The target is a pyridoxamine 5'-phosphate oxidase N-terminal domain-containing protein from an unclassified Chloroflexota bacterium.

Target sequence: MNTKRAKRKRTSASATPRRGRPTMPEGYISAKSARGMVPWSRAQELLQGASGYWLSTTDPDGAPHLVQQWGAWINDRWFFEGSPEARWARNLARDPRAVMSVERGSEIVIVYGTVRLGVKEERDILEDVARSYVKKYGRGYDYKPTADEFETRGINALVPSKALSWDVKTFGKSPTRFLFAAEP

Starting minibinder: SLSSTEEADIAKFKKIIERLKKNKSLQEFLKNPFAGSSNDELRKDMRKFLSTLTEEEKRIFWRYLIGSFD

Backbone model:
């Protein structure tokens, strides 16, 4: 009965998003060629390497809410946790749309998508998430969550639809948009 | 809605916070957990407090603290 064993790994979630130029206001100068665009692998490095993430959600009246989170970028999703009593969690239960961003020096990545709260993930993904948390937060904060704990207590996942990235130092040619395939 | 496991964890978290509040310098950490990164005395006090927690209590503490400020 397992006719869908075509994937050897997490290949569907690791597919490279389509690269292009961001939409610009009319009359703005935009690079016409692909030269100088941010490679997806570089954006992934920034997302993977970040310790702090900015998360924007929508309050009930439509106002923006912004909070800093911990988290892990694994399999082209952003995993994070926290109290279901927090405002961002209550916001996401009502409206799952979210924006997350990271920066490193002059380099910026902004990720747009929807959050699935308390998802069940494959065990090997949860092990990668735990490993990332321990690497980032184990030494300085003595925080060493396990895959068992993520499985039992749940974890949240931002599923990207679009990302923007650029390097201010090369702003004339680096602005890049990534478009992700819809999740089933 | 909260699972029974998560309800129990949140209750444990709240007890940990009450213990932390007994230290006046650590109350500044509750206002902004990122403000103490350059304050050696606060960092030492926080490390001492964390050393009084079990491994499970530390995991509950950080899980429910980060991102909770409004």
């Amino acid at each position: 009965m397992n006719t869908k064993r075509a994937k050897r790994k997490r290949t569907s979630a690791s597919a490279t998003p389509r690269r292009g130029r961001p939409t610009m206001p009319e009359g703005y100068i935009s690079a016409k060629s692909a030269r100088g665009m941010v490679p997806w692998s570089r954006a992934q490095e920034l997302l993977q390497g970040a310790s702090g993430y900015w998360l924007s959600t929508t309050d009930p009246d439509g106002a923006p809410h912004l909070v800093q989170q911990w988290g892990a970028w694994i399999n082209d999703r952003w995993f994070f946790e926290g109290s279901p009593e927090a405002r961002w969690a209550r916001n996401l239960a009502r409206d799952p749309r979210a924006v997350m961003s990271v920066e490193r020096g002059s380099e910026i990545v902004i990720v747009y998508g929807t959050v699935r709260l308390g998802v069940k993930e494959e065990r090997d993904i949860l092990e990668d998430v735990a490993r990332s948390y321990v690497k980032k937060y184990g030494r300085g904060y003595d925080y060493k969550p396990t895959a068992d704990e993520f499985e039992t207590r749940g974890i949240n996942a931002l599923v990207p639809s679009k990302a923007l990235s650029w390097d201010v130092k090369t702003f004339g040619k680096s602005p890049t948009r990534f478009l992700f395939a819809a999740e089933p | 809605s909260l699972s029974s496991t998560e309800e129990a964890d949140i209750a444990k978290f709240k007890k940990i916070i009450e213990r932390l509040k007994k230290n006046k310098s650590l109350q500044e950490f509750l206002k902004n957990p990122f403000a103490g990164s350059s304050n050696d005395e606060l960092r030492k006090d926080m490390r001492k407090f964390l050393s009084t927690l079990t491994e499970e209590e530390k995991r509950i503490f950080w899980r429910y603290l980060i991102g909770s400020f409004d």

Every structure and outcome here is a model's prediction, untested by experiment.

## Variant 1

We begin with L2W+F34T+Y64Q+I66Y, and the modelled interface deteriorates. Originally, binder L2 and Y64 rest against the target's loop around P84, while I66 meets target Q69 and W70, and F34 grazes that same tryptophan. The variant cannot be placed reliably, so its contacts offer no explanation. We keep the starting design.

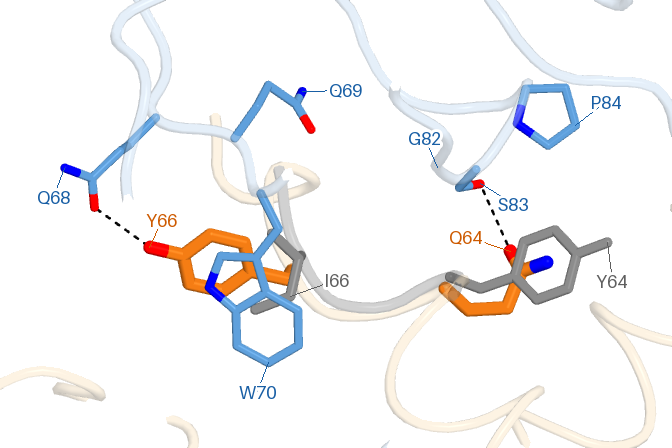
Binder mutations I66Y+Y64Q near target Q69, W70 and P84, with old side chains gray, new ones orange and target residues blue. Each close-up shows one of several predicted models, with close polar atoms joined by dashes; the text follows the consensus of the predictions, so the two can differ.

## Variant 2

With K58E+D70F, the modelled interface deteriorates sharply. Two salt bridges are at stake: binder K58 with target D142, and the binder's terminal D70 with target R87. The new pose is uncertain, but reversing one charge and erasing the other plausibly breaks both.

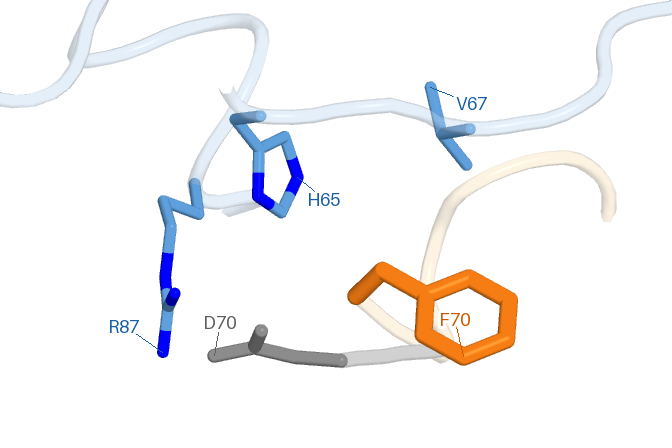
Binder mutation D70F beside target H65, V67 and R87.

## Variant 3

E6A+I66V leaves the modelled interface essentially unchanged. Valine, branched like isoleucine but smaller, still fits against target Q69 and W70, while alanine only brushes target P84. Binder F34 settles against target W70, and binder K14 loses its salt bridge to target E85. These shifts may cancel, and neither mutation is kept.

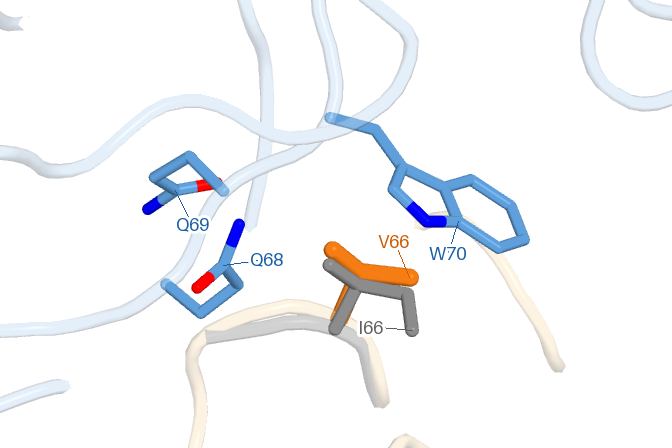
Binder mutation I66V beside target Q68, Q69 and W70.

## Variant 4

Next comes W62V+I66W, and the modelled interface deteriorates greatly. Binder W62, in the fifth helix, normally lies against the target's aromatic W70, Y141 and Y143 and hydrogen-bonds to the Y141 backbone. No dependable pose emerges. Valine is probably too small for that surface, though the bulk at binder position 66 could also matter.

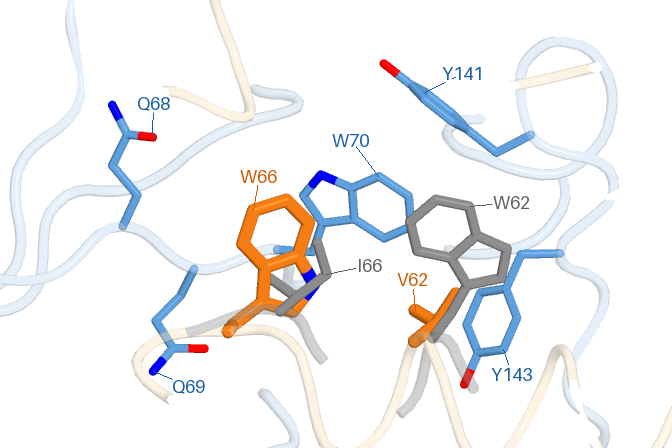
Binder mutations W62V+I66W among target Q69, W70, Y141 and Y143.

## Variant 5

E6P+W62D+R63K also makes the modelled interface deteriorate severely. Binder R63 ordinarily pairs with target E81 and hydrogen-bonds to the backbone of target R153 and G154. With the variant's placement unresolved, we can only infer causes. Lysine lacks arginine's spread of hydrogen-bond donors, aspartate brings charge to an aromatic patch, and proline may distort the binder's first helix.

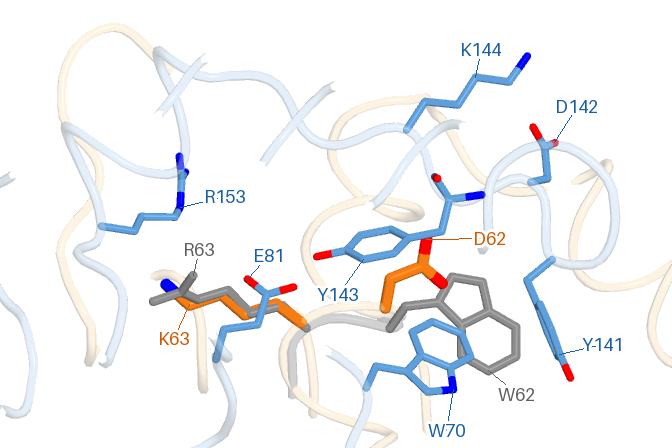
Binder mutations R63K+W62D, laid onto the earlier design's pose, near target W70, E81, Y141 and R153.

## Variant 6

Under R63Y+I66W+S68T+F69M, the modelled interface again deteriorates steeply, leaving no trustworthy pose. Tyrosine cannot reproduce the salt bridge to target E81, and tryptophan may crowd target Q69 and W70. Binder S68 and F69 make only glancing contacts beforehand, but we cannot rule them out.

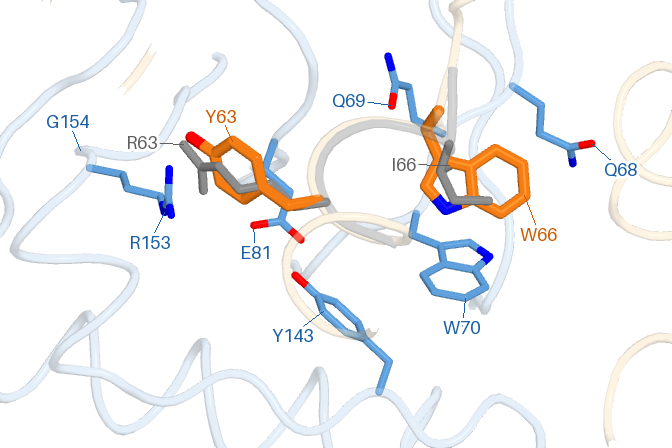
Binder mutations R63Y+I66W near target Q69, W70, E81 and R153.

## Variant 7

Now take L2Y+S4P+R47M+R59Q: the modelled interface improves. Binder Q59 trades arginine's salt bridge with target E149 for hydrogen bonds to that residue and to the backbone of target K144. Binder Y2 covers target E85 as well as P84, M47 edges toward the target loop around G140, and P4 makes no lasting contact.

Broader packing and the new hydrogen bonds may both help. All four mutations enter the best design so far.

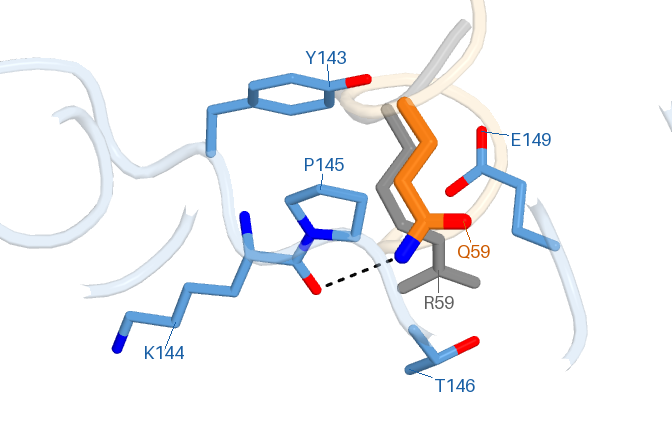
Binder mutation R59Q beside target Y143, K144, P145 and E149.

## Variant 8

Adding T5I+F69Q improves the modelled interface further. Binder T5 has no stable contact at this stage, whereas isoleucine lightly touches target T152 and R153. Binder position 69 skims target V67 either way. Binder E55 no longer sits near the similarly charged target D142, perhaps easing repulsion, but these small changes explain little. Both mutations carry forward.

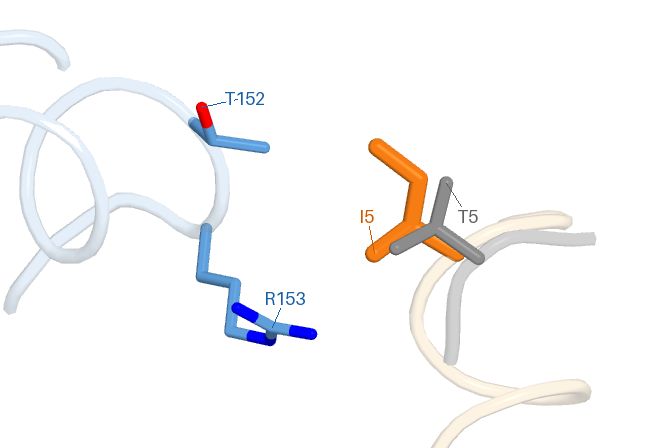
Binder mutation T5I beside target T152 and R153.

## Variant 9

With S3T+G36V+S37D, the modelled interface improves again. None of these positions previously holds a contact. Now D37, in the binder's third helix, hydrogen-bonds to target Y141, and V36 grazes the same tyrosine, while T3 stays uninvolved. Binder R43 also gains packing and a backbone hydrogen bond at target G140.

Aspartate is a good hydrogen-bond acceptor, and fuller engagement of this target loop is a plausible explanation. This becomes the best design so far.

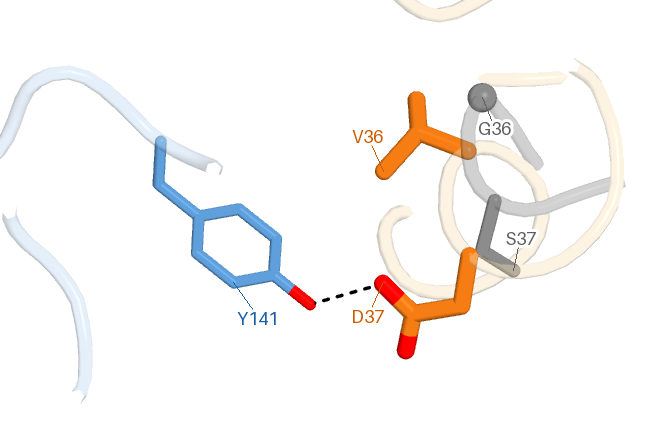
Binder mutations S37D+G36V beside target Y141.

## Variant 10

R63E+D70E makes the modelled interface deteriorate sharply. Binder E63 finds a salt bridge with target R153, but loses arginine's backbone hydrogen bonds and puts negative charge beside target E81. Binder E70 keeps the bridge to target R87 and adds one to R90, so position 63 is the likelier cause.

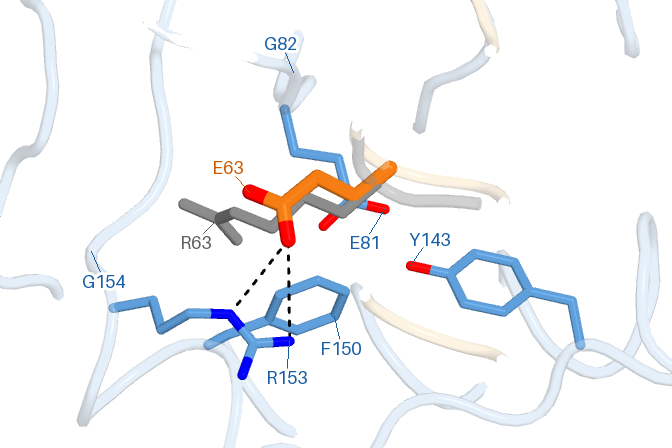
Binder mutation R63E near target E81, G82, R153 and G154.

## Variant 11

For I10V+Q59N+G67P, the modelled interface deteriorates heavily. The shorter binder N59 hydrogen-bonds to target E149, giving up the bond that Q59 currently makes to target Y143. Binder position 10 shifts from target E85 to P84. Binder P67 retains the backbone hydrogen bond to target W88, but neighbouring I66 loses its packing against target Q69. Proline may strain this loop, though the contacts hardly explain so large a decline.

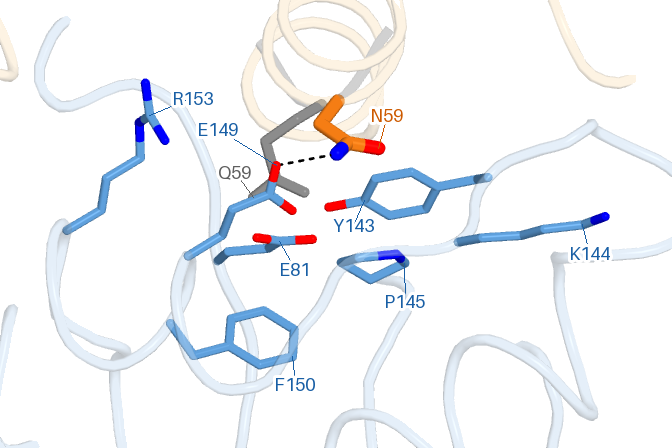
Binder mutation Q59N near target Y143, P145 and E149.

## Variant 12

With V36A+W62F+D70N, the modelled interface deteriorates. Phenylalanine preserves the packing against target W70, Y141 and Y143, but lacks tryptophan's ring NH, and the hydrogen bond to the Y141 backbone disappears. Neutral binder N70 forfeits the salt bridge to target R87, and A36 loses touch with the target. Any of these losses could contribute.

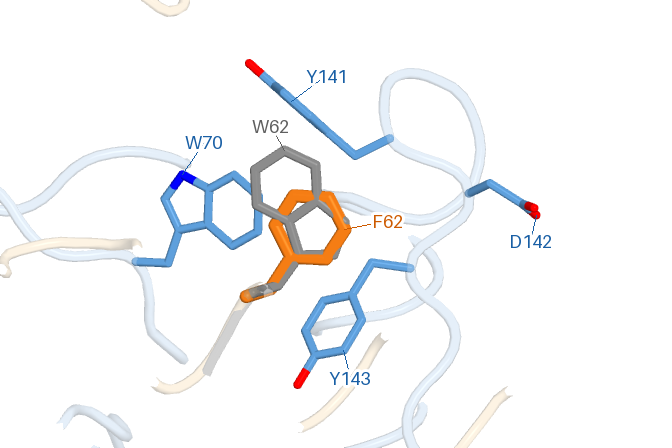
Binder mutation W62F among target W70, Y141 and Y143.

## Variant 13

E6Q+R43K+K58L+R63Q brings a large deterioration of the modelled interface. Binder L58 and Q63 still touch target D142 and E81, respectively, but neither forms a salt bridge. Position 63 also loses its backbone hydrogen bonds, and binder K43 lets go of target G140, while Q6 stays against target P84. Packing alone apparently cannot replace these polar interactions.

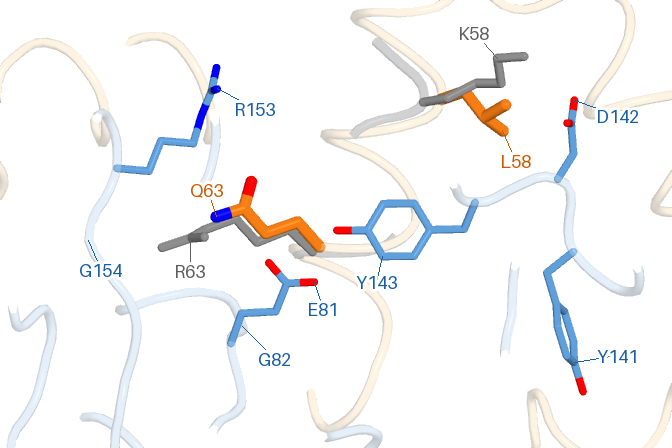
Binder mutations R63Q+K58L near target E81, D142 and R153.

## Variant 14

Turning to E56H+I66L, we see the modelled interface deteriorate. Histidine gives up binder E56's salt bridge to target R153. Leucine, branching farther from the backbone than isoleucine, keeps target W70 but misses Q69. Binder E55 also returns to the vicinity of target D142, so both charge and shape may matter.

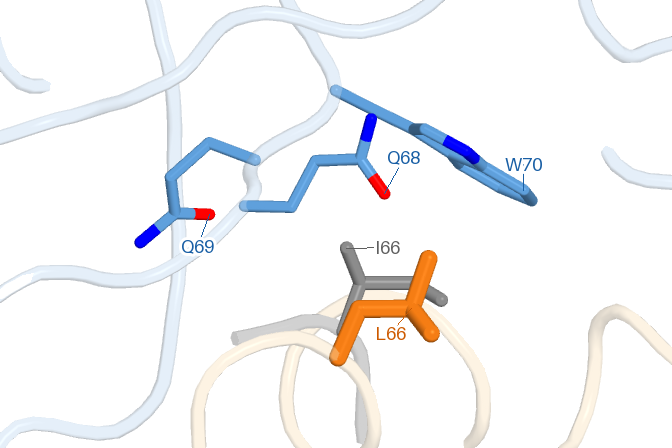
Binder mutation I66L beside target Q68, Q69 and W70.

## Variant 15

With Q59R+I60D, the modelled interface deteriorates greatly. Both new residues form salt bridges, binder R59 with target E149 and binder D60 with target R153. However, R153 loses its bridge to binder E56 and its backbone hydrogen bond from binder R63, whose positive charge now lies close to its own. The new pairings seem to cost a better network.

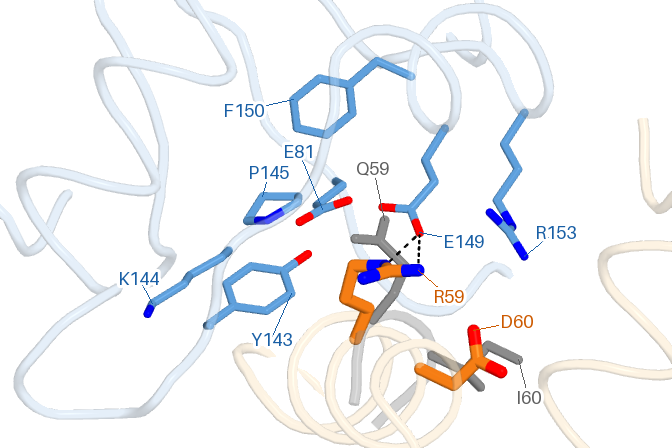
Binder mutations Q59R+I60D near target E81, Y143, E149 and R153.

## What the predictions favor

The overall best is variant 9, carrying L2Y+S3T+S4P+T5I+G36V+S37D+R47M+R59Q+F69Q. Its modelled interface is confidently predicted and greatly improved over the start.

Final sequence: SYTPIEEADIAKFKKIIERLKKNKSLQEFLKNPFAVDSNDELRKDMMKFLSTLTEEEKQIFWRYLIGSQD

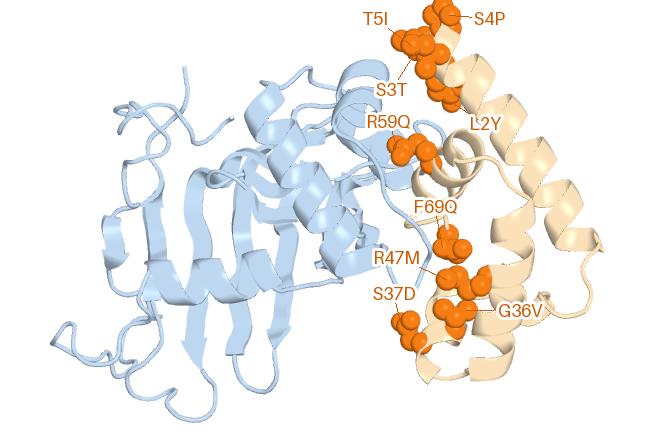
The final complex, with the target pale blue, the binder pale orange and side chains that differ from the start as orange spheres.

Because the mutations always come in groups, preferences at single positions are inferences. The predictions favor an interface centred on the binder's fifth helix, with tryptophan at 62 against target W70, Y141 and Y143, and arginine at 63 engaging target E81 and the R153 and G154 backbone. Around these, they favor complementary charges: binder K58 for target D142, E56 for target R153, and an acid at 70 for target R87.

In the binder's tail, isoleucine or valine suits position 66, and glycine suits 67. Gains accompany tyrosine at binder position 2, glutamine at 59, and aspartate at 37 reaching target Y141.

The predictions argue against replacing binder W62 or R63, putting large aromatics at 66 or proline at 67, and adding salt bridges that disturb the existing network around target R153.